Q: The target is a PRELI/MSF1 domain-containing protein from Heteroderinae.

Target sequence: MRFQLPEHIFEYSLADVVSVFYNRYPNSFAKHNISEDVLWREVTDDRIVTKKLIVKKGSGFINKLPKWISGQTNIQFMPTLEESIFCRRTHKLVSYTRNIAGKHLVNMSERCTYRELPSAHTAVERQLEVVANCRFHSLVDKVLMLAFRKTMVNTVRGYNEKLVERFGPPLKTATDNRWKSSEQVRMEKNTA

Starting minibinder sequence: GERERLIKILKQEIADTREFFIFLAHFLDLDDDDEDSREVDALKFEIIRKGEGLREELKEAEK

Structure prediction before any mutation:
């Protein structure tokens, strides 16, 4: 089963978005990411190819499950493999993320494509492919679809957090952006 | 016999269901403090109910 999410537009150049891609974590909206390790990287004149291991811990959702499901698990960590290709000639970044554990039950792969837009913006599209080998696969597909949509919001928020930290807000007049960013951070801490 | 084979199948299906829920929980990336949507909760409950049904079948098959 394949899901195509609505395209997201970052109001930052592709160069800015790509520079953040390699340092997306930690961030406030990816609380379950424990570690991020580059397994392999190749840099050529034309492209950067990166293979990365991302380890997540169990979410609070596990605490809402019956004890016969949650109470005896030693599976506290979920490794995922991310492979990414930035091509300088095509001005595209493509990433592929897949599960390593549980492949006998489910195979998930996510493709993200980042492309340059006019006005120094970046479009991102996300596509999820899921093959479930479990008895309840139609129900599982529904849960995954809903979860995938929910996690997209948090992924975008975490990315924007890093972009603002590094490049400031996406305002047209740049001279005051640093000043406004400092005041905005103070106000956000007061409301938290 | 057939009874022992059924018990093996049911135990494997329960283990697979359990492992699958744990996998989904890691993939969902949800916090304890998140208010889950009613759709996610309804689907979660349906999966749990099916797993509990398998456990009842196992109890009957075992005696």
């Amino acid at each position: 089963m394949r899901f195509q999410l609505p395209e997201h537009i970052f109001e930052y150049s592709l160069a800015d978005v790509v520079s953040v891609f390699y340092n997306r974590y930690p961030n406030s909206f990816a609380k379950h990411n424990i570690s991020e390790d580059v397994l392999w990287r190749e840099v050529t004149d034309d492209r950067i190819v990166t293979k990365k291991l991302i380890v997540k811990k169990g979410s609070g959702f596990i605490n809402k499950l019956p004890k016969w499901i949650s109470g005896q698990t030693n599976i506290q960590f979920m490794p995922t493999l991310e492979e990414s290709i930035f091509c300088r000639r095509t001005h595209k970044l493509v990433s592929y993320t897949r599960n390593i554990a549980g492949k006998h039950l489910v195979n998930m792969s996510e493709r993200c494509t980042y492309r340059e837009l006019p006005s120094a913006h970046t479009a991102v599209e996300r596509q999820l492919e899921v093959v479930a080998n479990c008895r309840f696969h139609s129900l599982v597909d529904k849960v995954l679809m809903l979860a995938f949509r929910k996690t997209m919001v948090n992924t975008v928020r975490g990315y924007n957090e890093k972009l603002v930290e590094r490049f400031g807000p996406p305002l047209k007049t740049a001279t005051d952006n640093r000043w406004k960013s400092s005041e905005q951070v103070r106000m956000e801490k007061n409301t938290a | 016999g057939e009874r022992e084979r059924l018990i093996k199948i049911l135990k494997q299906e329960i283990a697979d269901t359990r492992e699958f829920f744990i996998f989904l929980a890691h993939f969902l990336d949800l916090d304890d403090d998140d208010e889950d949507s009613r759709e996610v909760d309804a689907l979660k409950f349906e999966i749990i109910r099916k797993g509990e049904g398998l456990r009842e079948e196992l109890k009957e098959a075992e005696k």

Every structure and every effect on binding here is a computational prediction, not a measurement.

Binder Leu43, in helix 2, rests against the target's Lys142 and Val143. Is there any binding benefit from Leu43 to Ile?

A: No predicted benefit, and no harm. Ile43 meets target Phe61, Leu146 and Ala147 instead, so one set of hydrophobic contacts probably stands in for another. The starting design remains the parent sequence, on which the next mutant is built.

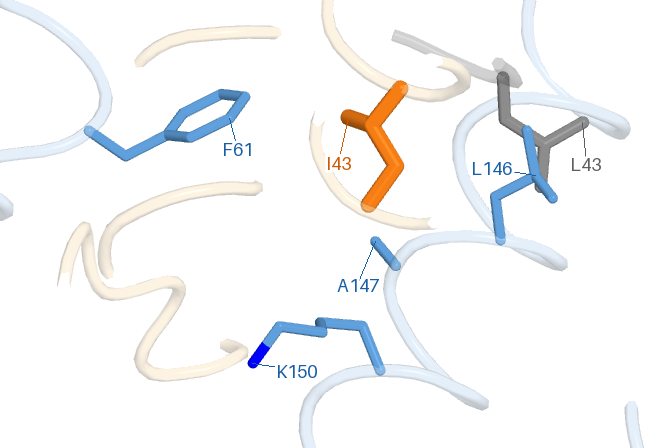
Leu43 to Ile, with the old binder laid onto the new pose, the old side chain gray, the new one orange, and target Phe61, Leu146, Ala147 and Lys150 blue. These views use one predicted model apiece and draw its polar contacts as dashes; the text goes by what most predictions agree on, which may be fewer bonds.

Q: Binder Phe21, in helix 1, touches target Ile69. Judge the Phe21 to Ile mutant: does binding drop?

A: No, predicted binding climbs sharply, and this becomes the parent sequence. Ile21 still touches Ile69, while binder Thr17 reaches target Phe136 and binder Arg18 trades a hydrogen bond to target Trp68 for one to Thr73. A smaller, branched side chain may let the helix settle more comfortably.

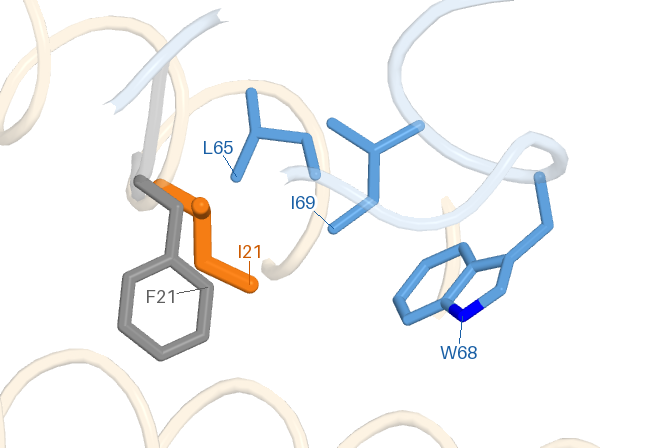
Phe21 to Ile, beside target Leu65, Trp68 and Ile69.

Q: In helix 1, binder Glu19 contacts target Leu105, and binder Leu24 contacts target Val143. With Glu19 to Leu and Leu24 to Trp together, should we expect improvement?

A: No, expect a decline. Both new residues keep the same partners, so the contacts don't explain it. Tryptophan's bulk or the lost charge could be responsible, but the pair can't separate them.

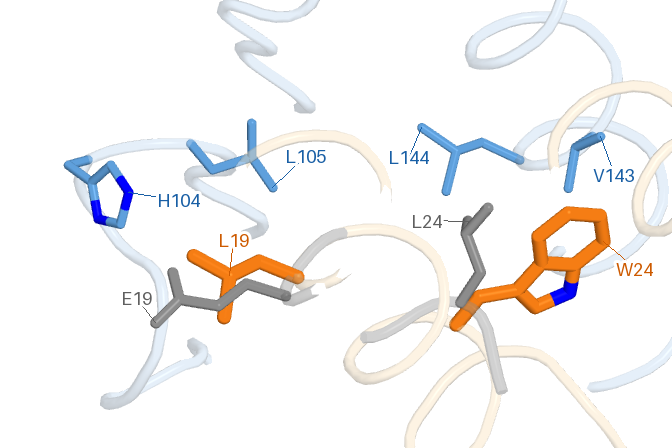
Glu19 to Leu and Leu24 to Trp, with target His104, Leu105, Val143 and Leu144.

Q: Binder Val40, in helix 2, lies against target Leu146. Does Val40 to Ile improve binding, or is it a liability?

A: Neither; it's predicted to be neutral, so the parent sequence keeps valine. Ile40 reaches target Ala147 as well as Leu146, but one extra carbon apparently adds too little to matter.

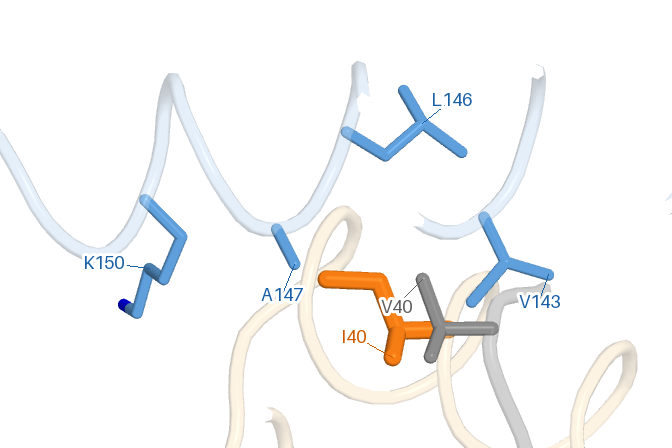
Val40 to Ile, near target Val143, Leu146 and Ala147.

Q: Binder Asp36, also in helix 2, only grazes target Lys150. Any benefit from Asp36 to Trp?

A: None predicted, and no harm either. Trp36 lies along target Leu146, Arg149 and Lys150 and hydrogen-bonds to the Leu146 backbone. That may merely offset losing a negative charge beside a positive patch. Asp36 stays.

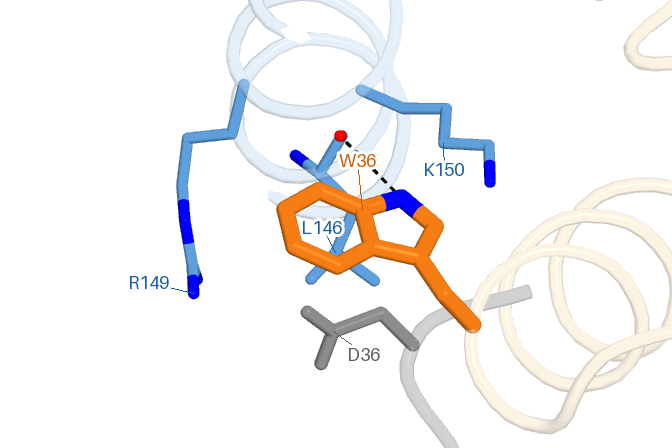
Asp36 to Trp, with target Leu146, Arg149 and Lys150.

Q: Binder Phe20, in helix 1, leans on target Val140. Does binding drop with Phe20 to Val?

A: No, it climbs in the prediction, and Val20 joins Ile21 in the parent sequence. Valine contacts target Leu105 and Cys134, while binder Phe23 and Leu24 both gain target Leu144, and Leu24 also picks up Val140. Removing the ring plausibly lets these neighbors sit closer to the hydrophobic surface.

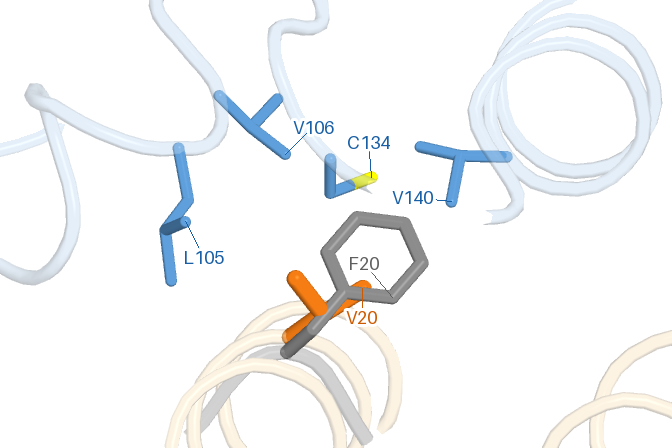
Phe20 to Val, among target Leu105, Val106, Cys134 and Val140.

Q: Binder Ile21 touches target Ile69. If we introduce Ile21 to Val, should the binder improve?

A: No, expect no meaningful change, so Ile21 stays. Valine keeps the Ile69 contact, suggesting that either compact, branched side chain suits this spot better than phenylalanine.

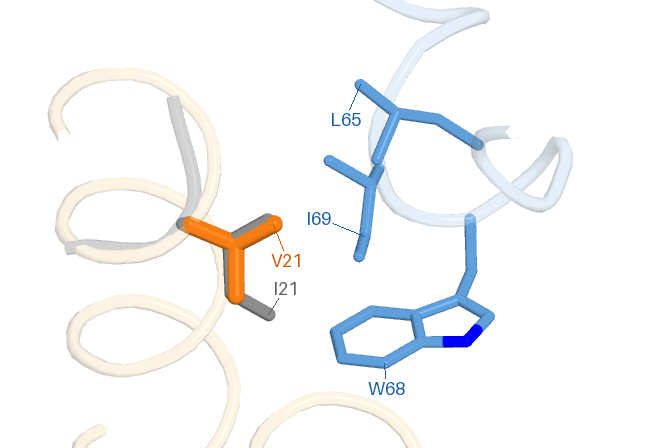
Ile21 to Val, beside target Leu65, Trp68 and Ile69.

Q: Asp32, in the binder's loop, forms a salt bridge with target Lys150 and a hydrogen bond with Asn154. Binder Ile47, in helix 2, touches target Leu139 and Val140. Does Asp32 to Gln with Ile47 to Tyr help or hurt?

A: Neither; the pair is computed to be neutral and isn't kept. Gln32 has only a hydrogen bond to Lys150. Tyr47 retains both partners, adds target Phe136 and hydrogen-bonds to the backbone of target Arg135. A loss and a gain may cancel, or both may be unimportant.

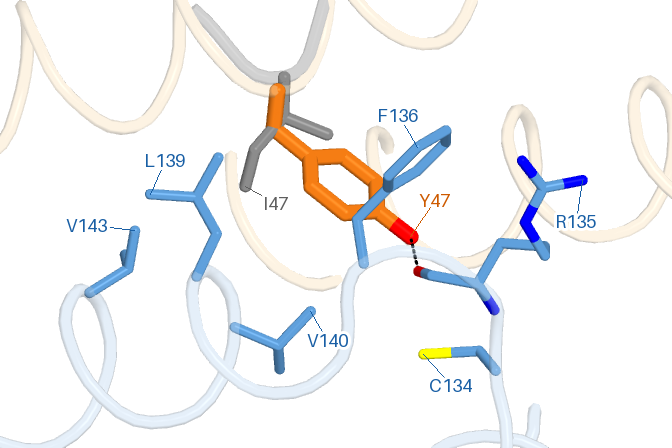
Ile47 to Tyr, with target Arg135, Phe136, Leu139 and Val140.

Q: Binder Ile14, in helix 1, sits against target Trp68. Any binding benefit from Ile14 to Val?

A: No benefit and no harm are predicted. Val14 still reaches Trp68, so the extra carbon seems dispensable. The parent sequence is unchanged.

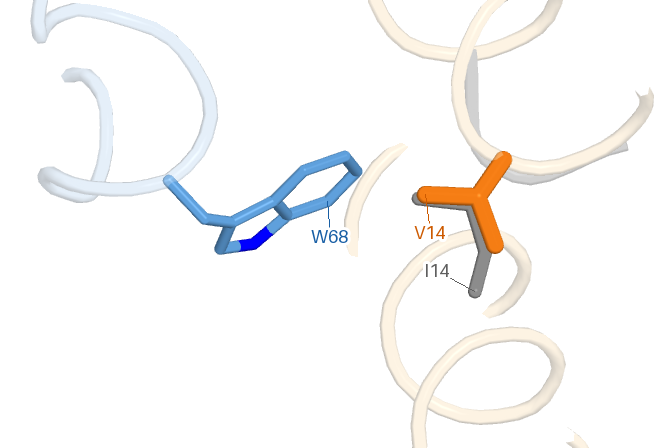
Ile14 to Val, next to target Trp68.

Q: At that same contact with target Trp68, judge binder Ile14 to Trp: does binding drop?

A: Yes, predicted binding drops. Trp14 hardly reaches Trp68, binder Arg18 loses its own contact with that ring, and binder Phe23 loses target Met108. The large indole probably fits poorly where isoleucine and valine both sit easily.

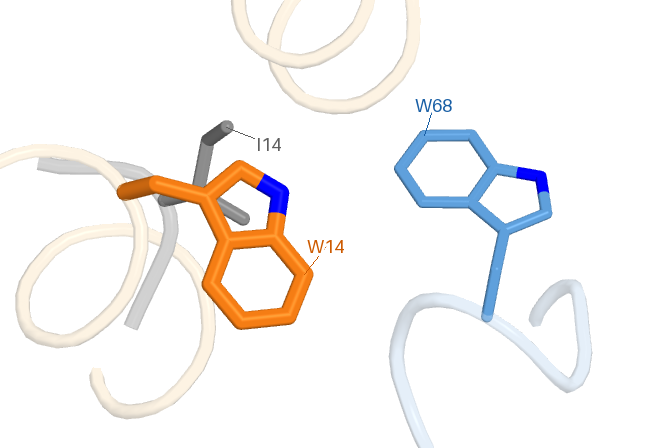
Ile14 to Trp, next to target Trp68.

Q: Binder Phe23, in helix 1, nestles among target Asn99, Val106, Met108 and Leu144. Asp31, in the binder's loop, hydrogen-bonds to the backbone of target Gly60. Should Phe23 to Tyr with Asp31 to Thr improve things?

A: No, expect a decline. The binder shifts on the target. Tyr23 hydrogen-bonds to Asn99 and meets target Met78 but leaves Met108 and Leu144, while Thr31 moves to target Ala147 and Lys150. A hydroxyl may be unwelcome in this largely hydrophobic site, though the loop replacement could equally be responsible.

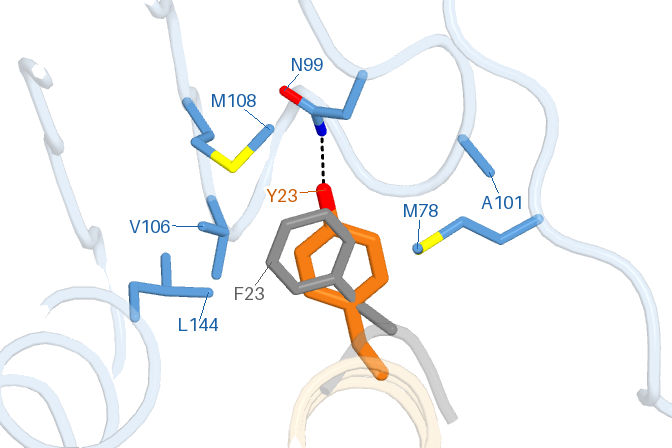
Phe23 to Tyr, among target Met78, Asn99, Val106, Met108 and Leu144.

Q: Binder Asp16, in helix 1, contacts target Leu105. Does Asp16 to Ser improve binding, or is it a liability?

A: Neither; it's modelled as neutral, and Asp16 stays. Serine also touches Leu105, a nonpolar partner that presumably has no use for the charge.

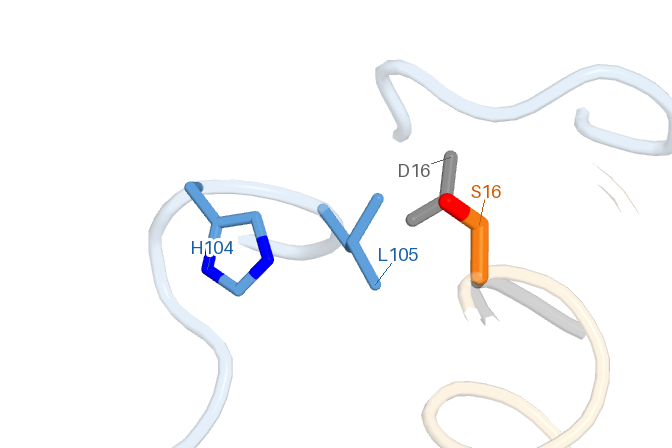
Asp16 to Ser, near target His104 and Leu105.

Q: Binder Ile22, in helix 1, touches target Ile69 and Ile75. Any benefit from Ile22 to Ala?

A: No predicted benefit, but no harm. Ala22 just brushes Ile75, while binder Arg18 changes hydrogen-bond partners and binder Glu19 gains a hydrogen bond to target His104. Those adjustments may compensate for the lost packing. The parent sequence keeps Ile22.

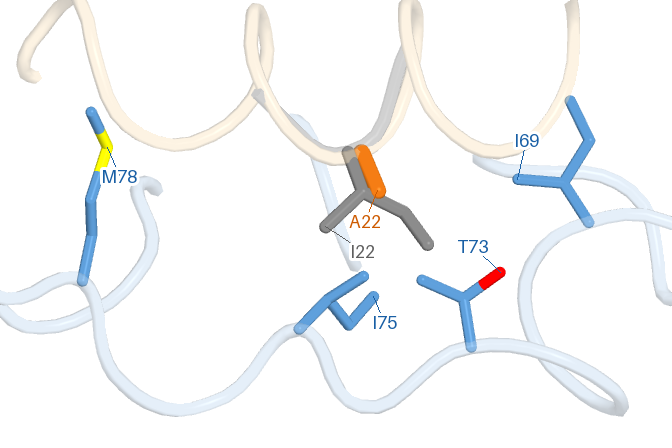
Ile22 to Ala, with target Ile69, Thr73 and Ile75.

Q: Binder Glu19 contacts target Leu105, and binder Ile48, in helix 2, meets target Phe61, Pro66 and Ile69. Judge Glu19 to Ser with Ile48 to Trp: does binding drop?

A: Yes, it's predicted to drop. Ser19 scarcely reaches Leu105. Trp48 adds target Lys64 and Leu65, but binder Asp41 loses target Phe61 and binder Phe45 loses Lys64. Tryptophan may crowd its neighbors, although both mutants lacking Glu19 fare worse, so that loss could matter too.

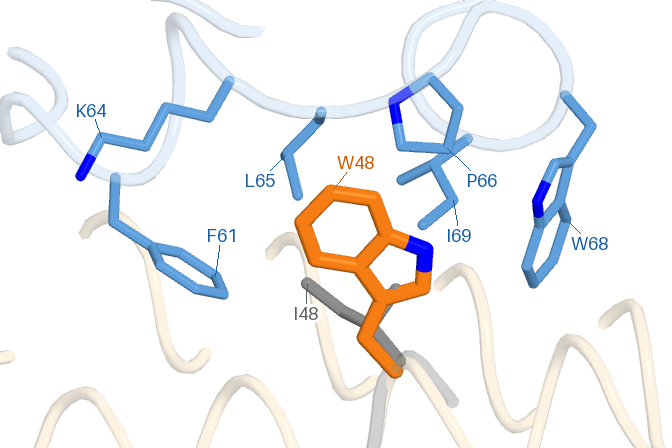
Ile48 to Trp, among target Phe61, Lys64, Leu65, Pro66 and Ile69.

Q: Phe27, in the binder's loop, touches target Met108, Leu144 and Ala147, and binder Val40 now touches target Leu146 and Ala147. With Phe27 to Val and Val40 to Ile, should we expect improvement?

A: Yes, improvement is expected, and both enter the parent sequence. Ile40 keeps the same partners. Val27 gives up Met108, but its backbone hydrogen-bonds to target Lys56, as does that of binder His26, and the backbone of binder Ala25 bonds to target Ser59. A smaller residue may let the loop approach more closely. Val40 to Ile alone is neutral in an earlier parent sequence, which points toward Val27 without proving it.

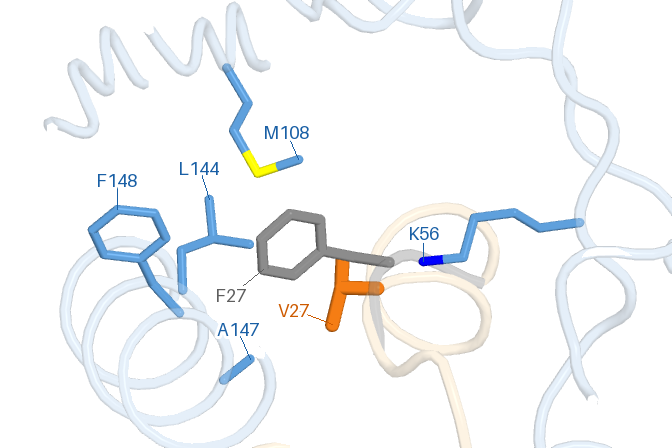
Phe27 to Val, with target Lys56, Met108, Leu144 and Ala147.

Q: Binder Phe45, in helix 2, rests on target Phe61 and Lys64. Is Phe45 to Val an improvement or a liability?

A: Neither; the prediction is neutral, and Phe45 stays. Valine keeps Phe61 and loses Lys64, suggesting that the ring's longer reach contributes little.

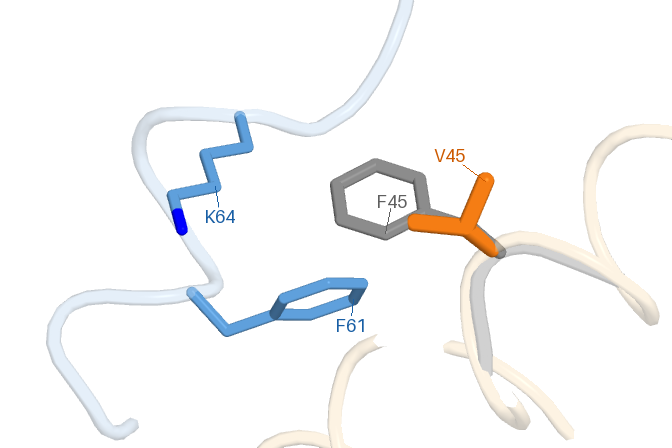
Phe45 to Val, beside target Phe61 and Lys64.

Q: In helix 1, binder Arg18 touches target Trp68 and Ile69 and hydrogen-bonds to Thr73 and the Ile69 backbone. Binder Ala25 touches target Ile62 and bonds through its backbone to Ser59. Any benefit from Arg18 to Lys with Ala25 to Val?

A: None. The pair is a predicted liability. Lys18 keeps only a contact with Ile69, probably because lysine can't reproduce arginine's spread of hydrogen-bond donors. Val25 adds target Phe61, but binder His26 loses its bond to target Lys56, so crowding may also contribute.

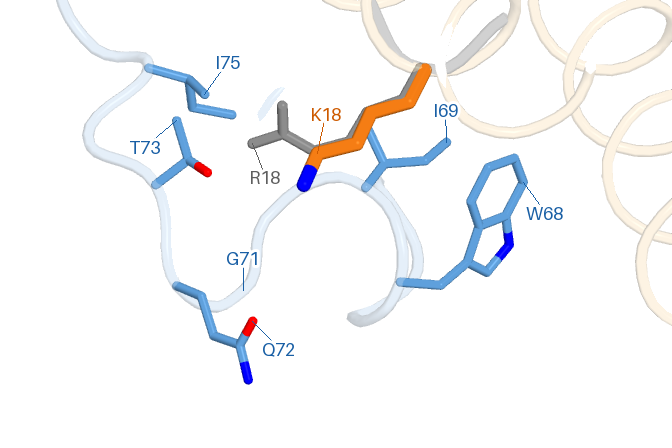
Arg18 to Lys, with target Trp68, Ile69 and Thr73.

Q: Which design comes out best overall?

A: The one carrying Phe20 to Val, Phe21 to Ile, Phe27 to Val and Val40 to Ile. Its predicted binding is far better than the start's, and its interface is modelled with confidence.

Its sequence: GERERLIKILKQEIADTREVIIFLAHVLDLDDDDEDSREIDALKFEIIRKGEGLREELKEAEK

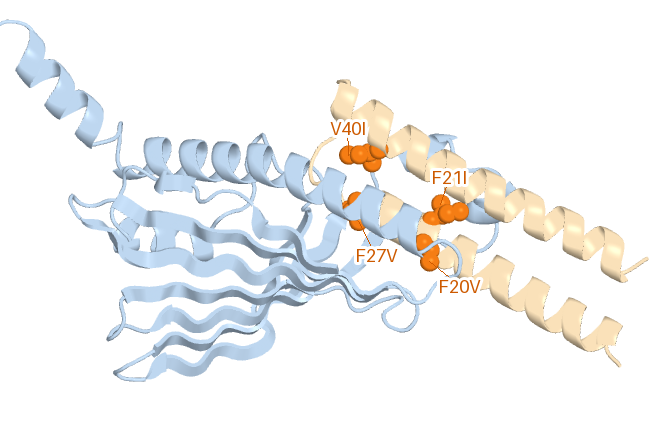
The whole final complex, with the target pale blue, the binder pale orange and the side chains that differ from the start as orange spheres.

Q: What does this target want from a binder?

A: The predictions favor compact, branched hydrophobic residues along helix 1 and just beyond it. That means valine at binder position 20, against target Leu105 and Cys134; isoleucine or valine at 21, against target Ile69; and probably valine at 27, against target Leu144 and Ala147. Each improved mutant sheds a phenylalanine while neighboring residues gain contacts.

In the best model, binder Phe23 and Leu24 cover the hydrophobic surface around target Val106, Val140 and Leu144. Binder Arg18 supplies hydrogen bonds to target Ile69 and Thr73, and the backbone of binder residues 25 to 27 engages target Lys56 and Ser59. On helix 2, binder Ile40, Leu43, Ile47 and Ile48 add nonpolar contacts. Binder positions 14, 16, 22 and 45 each tolerate a smaller side chain.

The predictions argue against tryptophan at binder position 14. They also disfavor Leu19 with Trp24, Ser19 with Trp48, Tyr23 with Thr31, and Lys18 with Val25, though neither member of any pair can be blamed alone. Overall, they favor a close fit over the extra contacts that a bulky side chain can reach.